Substitutions in a minibinder against gluconate 5-dehydrogenase

The target is a bacterial gluconate 5-dehydrogenase.

Target sequence: MLLENKNVVVYGAGGAIGSAVARAFAQEGARVFLTGRTPDVMETAAKEITAAGGAAETAVVDAADEKAVADHLAAVVADAGTLDVSFNAIGISPRGLQGIPFTDLPIENFLHPITTYTRAHFVTAKSAARHMIAQRSGVIMMNTPEPARLPLPLVGGMSVGWAAMEGLSRALSAEWAQHGVRTICLRTTGIPETPTIHTVFGLHADALGTTKDQLLEMEGAMTHRKRLTALDELAQAAVLLASDRASAMTGTVANLTGGLVVD

Starting binder sequence: SEALSREVDATVERLLRYGAGNEGDLEERRAVFNDGLRLFREGVDRMSEDDRQRLFQAHQALEFVVVAQAHRERN

Modelled complex:
Amino acid sequence: MLLENKNVVVYGAGGAIGSAVARAFAQEGARVFLTGRTPDVMETAAKEITAAGGAAETAVVDAADEKAVADHLAAVVADAGTLDVSFNAIGISPRGLQGIPFTDLPIENFLHPITTYTRAHFVTAKSAARHMIAQRSGVIMMNTPEPARLPLPLVGGMSVGWAAMEGLSRALSAEWAQHGVRTICLRTTGIPETPTIHTVFGLHADALGTTKDQLLEMEGAMTHRKRLTALDELAQAAVLLASDRASAMTGTVANLTGGLVVD
Amino acid sequence: SEALSREVDATVERLLRYGAGNEGDLEERRAVFNDGLRLFREGVDRMSEDDRQRLFQAHQALEFVVVAQAHRERN
Repeated sequence: MLLENKNVVVYGAGGAIGSAVARAFAQEGARVFLTGRTPDVMETAAKEITAAGGAAETAVVDAADEKAVADHLAAVVADAGTLDVSFNAIGISPRGLQGIPFTDLPIENFLHPITTYTRAHFVTAKSAARHMIAQRSGVIMMNTPEPARLPLPLVGGMSVGWAAMEGLSRALSAEWAQHGVRTICLRTTGIPETPTIHTVFGLHADALGTTKDQLLEMEGAMTHRKRLTALDELAQAAVLLASDRASAMTGTVANLTGGLVVD
Repeated sequence: SEALSREVDATVERLLRYGAGNEGDLEERRAVFNDGLRLFREGVDRMSEDDRQRLFQAHQALEFVVVAQAHRERN
């Protein structure tokens, strides 16, 4: 098991990405602490993990609340001994933020994703790093979709916030890598299994008089491998990159776009 | 094939013309988009990478116009 005896915290664990990553970490032997604002969804995920013989528990934690994040991580370390992986999978509804031309986008709707993503990711990374620096070991992880790097119209401030997250991975590595702390951003395409992608493509399909599936097929065909990143593909890559087998990877954006973005 | 590449050229020109925002009503723009989408779906495996990119980018331009227009008409 790649993550045997590793203690992992997942933020946004009530979402599709967060719950899939949490399950994959637990399948590889990790003790998983699921956090988010939706206790019912997280509790279902935790029960699925424990029924499969894994270790999981939940807590209601707002990733933007520095004190709540710090208090929860202190409790995790007091109970489990170490914090080995922090994965932040918070999401923002695209409603009112995407599908609007920049010239029509209200300034607060432009700023909202930028401030929300950067605050929540820095809060969780900073708190995790205080434990991981003392341990001289740890991995801080986040994920972004391709508009972080590949400019697309009608994405609004979301693309700016996602680009900032990729920059955060690089900046944190420069200070923390000497202390054994790795920072990694996983970049995907839009992931078809997520509600966010269906909302965005639904709005566009309605305007265009077509279907979400036809738009998703067109987007998938632009990748070199001719399909979008699957949820399980992100989850399995997160396991690998969190493991000691990825020890040289830090300050980087791991490209899971199947050739949509090339480096 | 050369015939497919010429069809891509013609379709890209139509998409860009309607995507410039000064030609056609919303129904005509939707029809042009969906004609191009059909060409993309039927021919993508036989297209060059350059043709796929040009056709996709021309679709994005028209999509931008249609989605922006739909937003303004709702608000």

All structures and outcomes described here come from computational prediction and assessment of the interface, not from measurement.

1. What does Asn34Gln + Arg41Leu + Glu63Lys do to the starting binder? Predicted affinity rises. On the binder's second helix, Arg41 gives up a salt bridge with target Glu217, and the leucine lies against target Gln214, Glu217 and Met218. Gln34 keeps the asparagine's hydrogen bond to the backbone of target Leu208 and also reaches that of Gly209. On the third helix, Lys63 loses the glutamate's hydrogen bond to target His204 but still touches Leu208. Added nonpolar contact and a longer reach to the backbone may outweigh the lost polar pairings, though this trial cannot divide the credit. The variant becomes the incumbent, the design to beat.

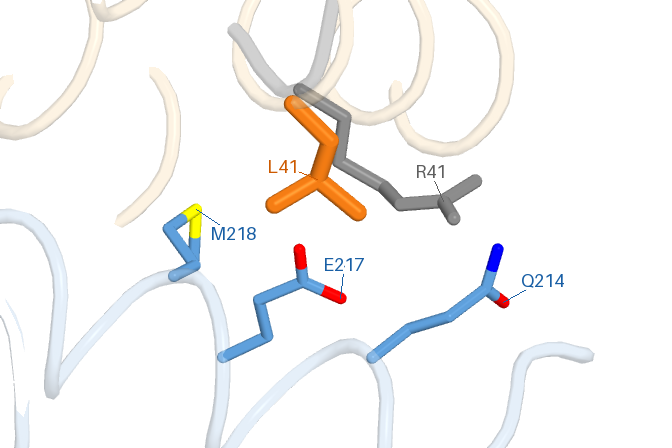
Arg41Leu beside target Gln214, Glu217 and Met218, with the old side chain in gray, the new one in orange and target residues in blue. The close-ups each come from a single predicted structure, whose polar contacts are dashed; the text follows the consensus of the predictions, so the two can differ.

2. How does the incumbent respond to Leu37Glu + Phe64Lys? It becomes a much poorer predicted binder. Leu37, on the second helix, rests on target Thr210, Gln214 and Met218; glutamate hydrogen-bonds to Thr210 but leaves the methionine. Phe64, on the third helix, covers target Pro101, Pro153 and Leu154, of which lysine keeps only Leu154 while hydrogen-bonding to target Gln98. Both substitutions put a charge on a largely nonpolar surface, and the new hydrogen bonds probably cannot repay the lost packing and the cost of shedding water. Neither is kept.

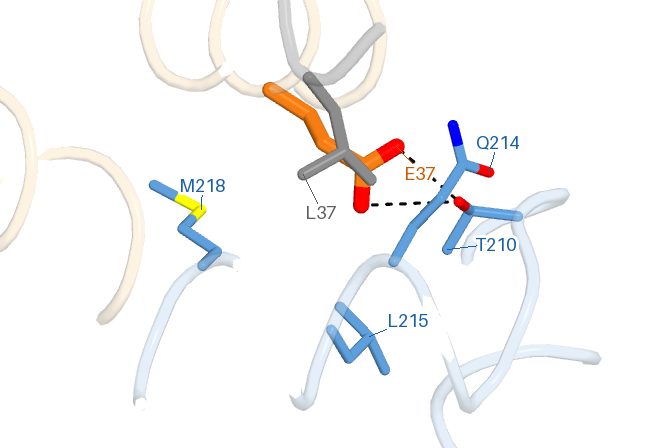
Leu37Glu with target Thr210, Gln214, Leu215 and Met218.

3. What comes of Phe56Tyr + Phe64Val? The pair is predicted to be beneficial. Tyr56, on the third helix, retains the ring's contacts with target Met218, Glu219 and Met222 and adds a hydrogen bond to Glu219. Val64 no longer reaches target Pro101 but stays on Pro153 and Leu154. Elsewhere, binder Val44 meets target Ala221 and binder Lys63 meets target Leu154. Gaining a hydrogen bond without giving up packing is a plausible explanation, although neither substitution is tested alone. Both enter the incumbent.

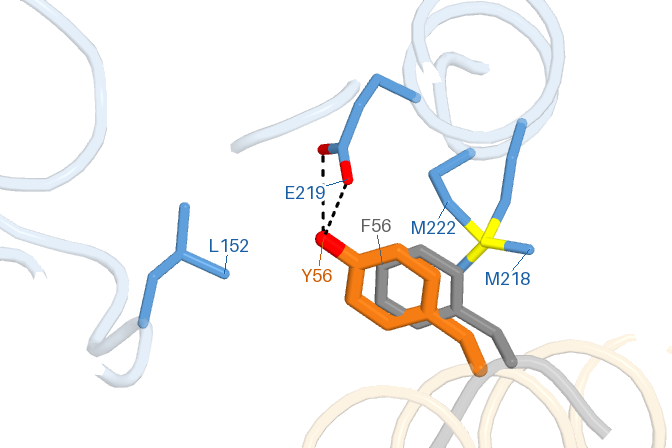
Phe56Tyr with target Leu152, Met218, Glu219 and Met222.

4. Where does Gln34Glu + Arg52Val + Gln60Thr lead? Predicted affinity falls sharply. Glu34 hydrogen-bonds to target Thr210 in place of the backbone of Leu208 and Gly209. Glutamine's amide can donate hydrogen bonds to backbone carbonyls, whereas a charged glutamate can only accept them, which may explain the loss. On the third helix, Val52 stays on target Met222 and removes a positive charge near target Lys226, while Thr60 preserves the contact with target Pro153. However, valine and threonine favor helices less than the residues they replace, so the cost may be shared. The incumbent stands.

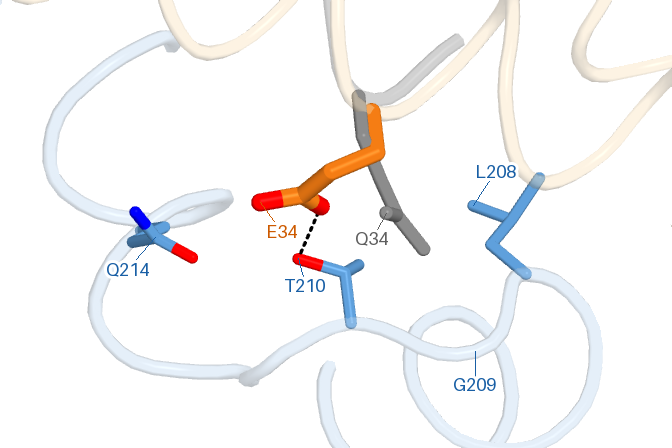
Gln34Glu with target Leu208, Gly209, Thr210 and Gln214.

5. What is the effect of Phe33Pro on its own? The variant is predicted to bind far worse. Phe33 extends from the second helix onto target Leu208, Thr210 and Leu215. With proline there, the prediction finds no reliable placement for the binder, so no new contacts can be described. Proline removes the large ring and also lacks the backbone NH that a helix needs, and either could be responsible. Phe33 stays.

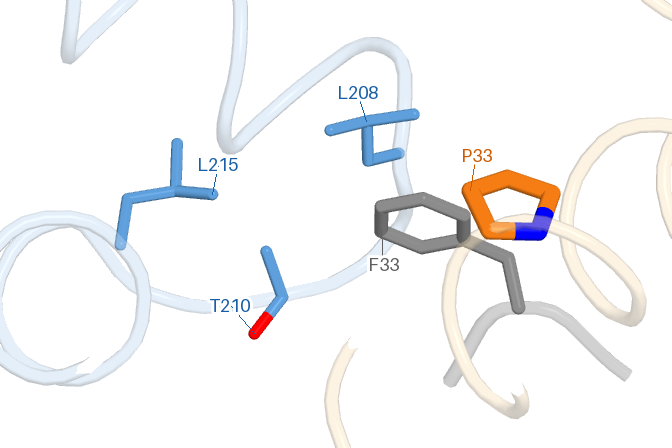
Phe33Pro with target Leu208, Thr210 and Leu215.

6. How does Arg30Ala + Gln34Asn + Arg52Lys compare with the incumbent? It is a poorer predicted binder. Ala30, on the second helix, still touches target Leu208 but cannot make the arginine's hydrogen bond to the backbone of target Ala207. The shorter Asn34 keeps the bond to Leu208 and exchanges target Gly209 for Thr210. Lys52 behaves much like arginine, lying on target Met222 with its charge near Lys226. A looser hold on the target backbone is a reasonable inference, and the variant is set aside.

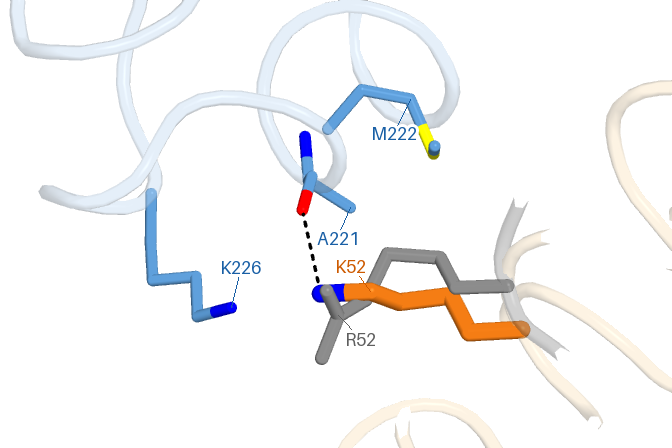
Arg52Lys with target Ala221, Met222 and Lys226.

7. What happens with Arg30Glu + Phe33Gly + Arg72Lys? The combination is predicted to be strongly deleterious. Glu30 lies against target Ala207 and Leu208 without the backbone hydrogen bond. Gly33 has no side chain to cover target Leu208, Thr210 and Leu215, and its flexibility tends to weaken a helix. Near the end of the third helix, Lys72 fails to maintain the arginine's salt bridge with target Asp104. Each substitution removes an interaction, so the damage cannot be assigned to one, and none is carried forward.

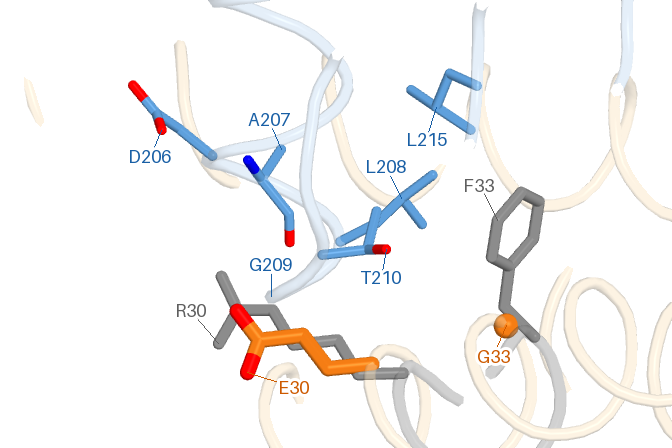
Arg30Glu and Phe33Gly with target Asp206, Ala207, Leu208, Gly209, Thr210 and Leu215.

8. What does Leu37Thr + Val64Trp bring? A large fall in predicted affinity follows. Thr37 only grazes target Gln214, abandoning the leucine's contacts with Thr210 and Met218. Despite its size, Trp64 touches only target Leu154 and loses Pro153. Its neighbors shift too: binder Lys63 leaves target Leu154 and binder Ala68 leaves target Pro101, while binder Gln60 gains a hydrogen bond to target Glu219. Threonine seems too short for its site, and tryptophan may fit awkwardly against the target's loop. The incumbent is unchanged.

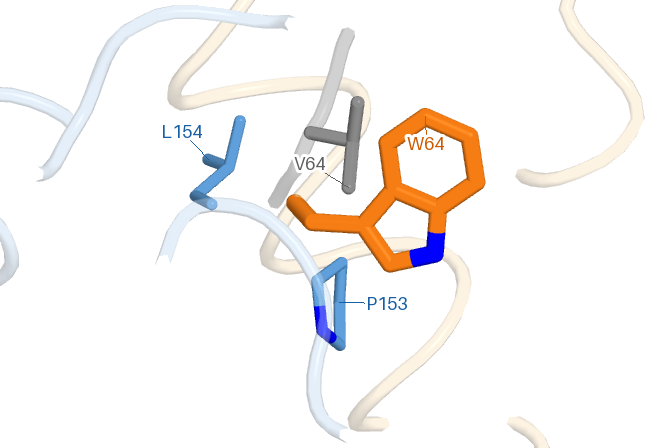
Val64Trp with target Pro153 and Leu154.

9. How does the binder fare with Gln34Glu + Arg52Leu + Gln60Pro? It is predicted to bind much worse. In the incumbent, these positions meet the target backbone at Leu208 and Gly209, target Met222 and target Pro153, respectively. The variant yields no trustworthy bound arrangement from which to read new contacts. A proline in the middle of the third helix is a likely disruption, but Glu34 also appears in the poorer design of trial 4 and may contribute. All three are dropped.

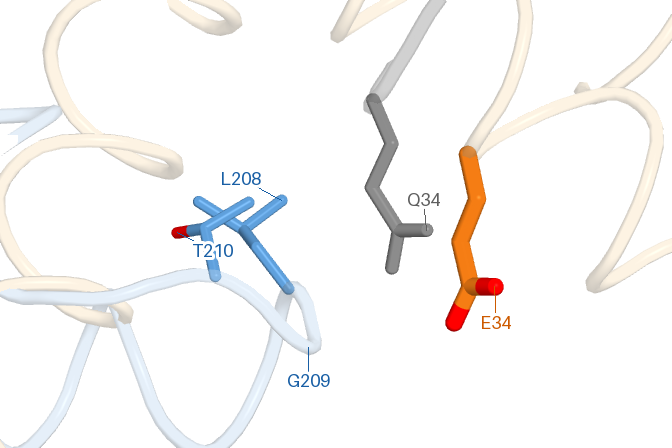
Gln34Glu with target Leu208, Gly209 and Thr210, the variant laid onto the earlier design's pose.

10. What follows from Leu41Arg, a return to the starting residue? Predicted affinity falls steeply. Arginine restores the salt bridge with target Glu217 but gives up the leucine's packing across Gln214, Glu217 and Met218. Binder Val44 also loses target Ala221, and binder Arg72 loses its salt bridge with target Asp104. This isolates one part of trial 1 and shows that leucine is favored in the present background. An exposed salt bridge competes with water and is probably worth less here than covering the target's helix. Leu41 remains.

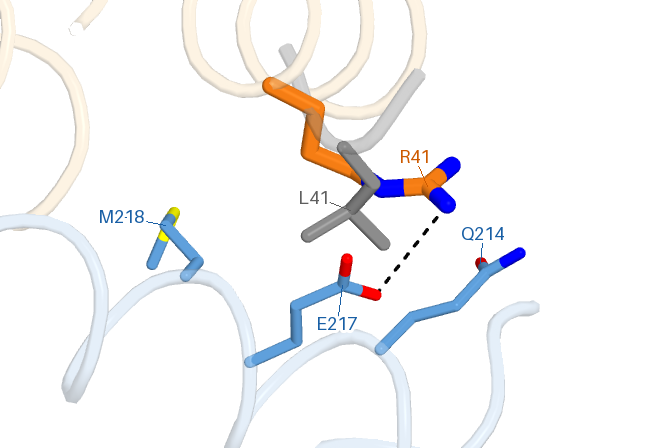
Leu41Arg with target Gln214, Glu217 and Met218.

11. What does His71Arg do near the end of the third helix? It gives a better predicted binder. His71 has no lasting target contact in the incumbent, whereas arginine lies against target Ile100. Its long side chain has a nonpolar stretch that can cover an isoleucine while the charged tip stays in water, which may account for the gain. Target Asp104 is nearby, but no salt bridge from Arg71 is seen. The improvement comes even though binder Val44, Gln53 and Ala68 lose contact with target Ala221, Met222 and Pro101, respectively. Arg71 joins the incumbent.

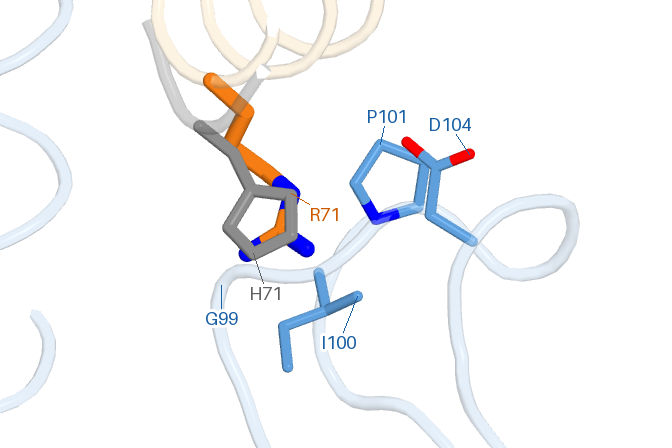
His71Arg with target Gly99, Ile100, Pro101 and Asp104.

12. What is the result of Glu73Gln? The substitution is predicted to be neutral. Neither side chain at this third-helix position holds a contact with the target, so removing the charge presumably matters little. Binder Gln53 regains target Met222 and binder Val64 regains target Leu154, without an evident benefit. The incumbent keeps Glu73.

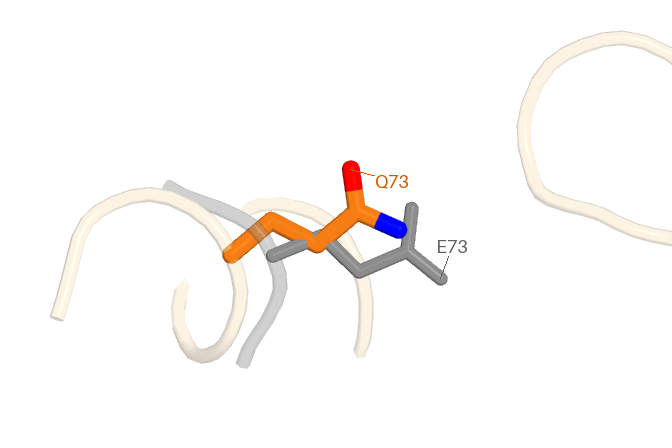
Glu73Gln, with no target residue close enough to be drawn.

13. How does Phe33Leu + Leu37Ile + Arg71Ala turn out? This is a far poorer predicted binder. Leu33 retains target Leu208 but falls short of Thr210 and Leu215. Ile37 touches the same target residues as leucine, namely Thr210, Gln214 and Met218, and Ala71 cannot reach target Ile100. Binder Lys63 gains a hydrogen bond to target His204 and binder Val44 regains target Ala221, which does not make up the difference. The reduced reach at 33 and 71 is the likeliest cause, though isoleucine's different shape may also matter. The incumbent holds.

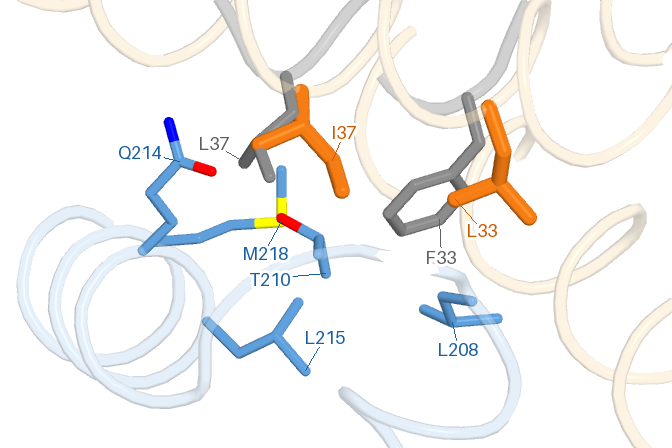
Leu37Ile and Phe33Leu with target Leu208, Thr210, Gln214, Leu215 and Met218.

14. What difference does Arg29Tyr + Val66Thr make? Predicted affinity stays about the same. Position 29, on the second helix, has no persistent target contact with either residue. On the third helix, threonine has nearly the shape of valine and keeps the contact with target Leu208. Among the shifts elsewhere, binder Ala70 meets target Ala207 and binder Phe33 slips off target Thr210. The pair is not adopted.

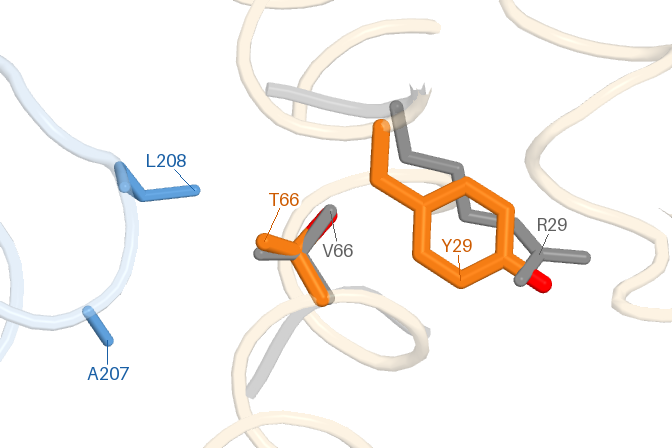
Val66Thr and Arg29Tyr with target Ala207 and Leu208.

15. And what of Val66Thr alone? It too is predicted to be neutral. Thr66 again rests on target Leu208, with the same shifts at binder Ala70 and Phe33. The site seems to tolerate a hydroxyl in place of a methyl group, and the comparison with trial 14 suggests that Arg29Tyr has little effect of its own. Val66 is retained.

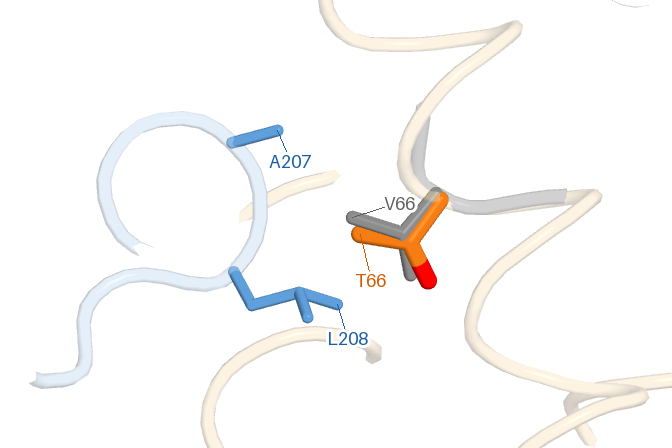
Val66Thr with target Ala207 and Leu208.

16. What does Phe40Met do on the second helix? It is predicted to be highly deleterious. Phe40 spans target Met218, Ala221 and Met222, while methionine keeps both target methionines but loses Ala221. Binder Leu37 and Leu41 also come away from target Gln214, and binder Phe33 from target Thr210. New contacts do not compensate, including a salt bridge from binder Asp45 to target Lys226 and a hydrogen bond from binder Arg52 to the backbone of target Met222. The broad, rigid ring probably seats this helix in a way that a flexible chain cannot. Phe40 is kept.

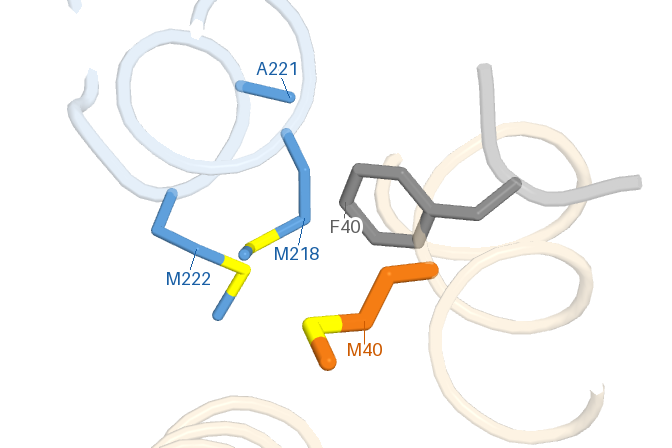
Phe40Met with target Met218, Ala221 and Met222.

The best design is the incumbent from trial 11, which carries Asn34Gln + Arg41Leu + Phe56Tyr + Glu63Lys + Phe64Val + His71Arg. It is predicted to bind far better than the starting binder, and its interface is modelled with confidence.

Final binder sequence: SEALSREVDATVERLLRYGAGNEGDLEERRAVFQDGLRLFLEGVDRMSEDDRQRLYQAHQALKVVVVAQARRERN

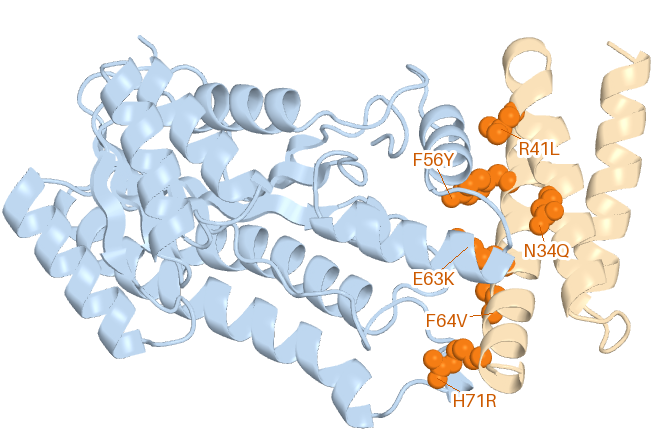
The whole final complex, with the target in pale blue, the binder in pale orange and side chains that differ from the start as orange spheres.

For this target, the predictions favor nonpolar coverage of the surface running from Leu208 to Met222. The binder's second helix supplies it through aromatic rings at 33 and 40 and leucines at 37 and 41. Single substitutions support Phe33, Phe40 and Leu41, although the proline tested at 33 may also disturb the helix; the case for Leu37 rests on combined substitutions.

Polar groups appear most useful when they add to this packing. The favored design has Arg30 and Gln34 hydrogen-bonding to the target backbone from Ala207 to Gly209, and Tyr56 covering target Met218 and Met222 while bonding to Glu219. Further along the third helix, it has Lys63 across target Leu154 and Leu208, a compact valine at 64 on target Pro153, and the long side chain of Arg71 on target Ile100. Binder positions 29, 66 and 73 tolerate the substitutions tried.

The predictions argue against proline or glycine within the contacting helices, smaller side chains at 33 and 40, and glutamate at 34. Designs with a charged or short polar residue at 37, or lysine or tryptophan at 64, also fare poorly. Most consistently, they disfavor trading nonpolar packing for a new salt bridge or hydrogen bond.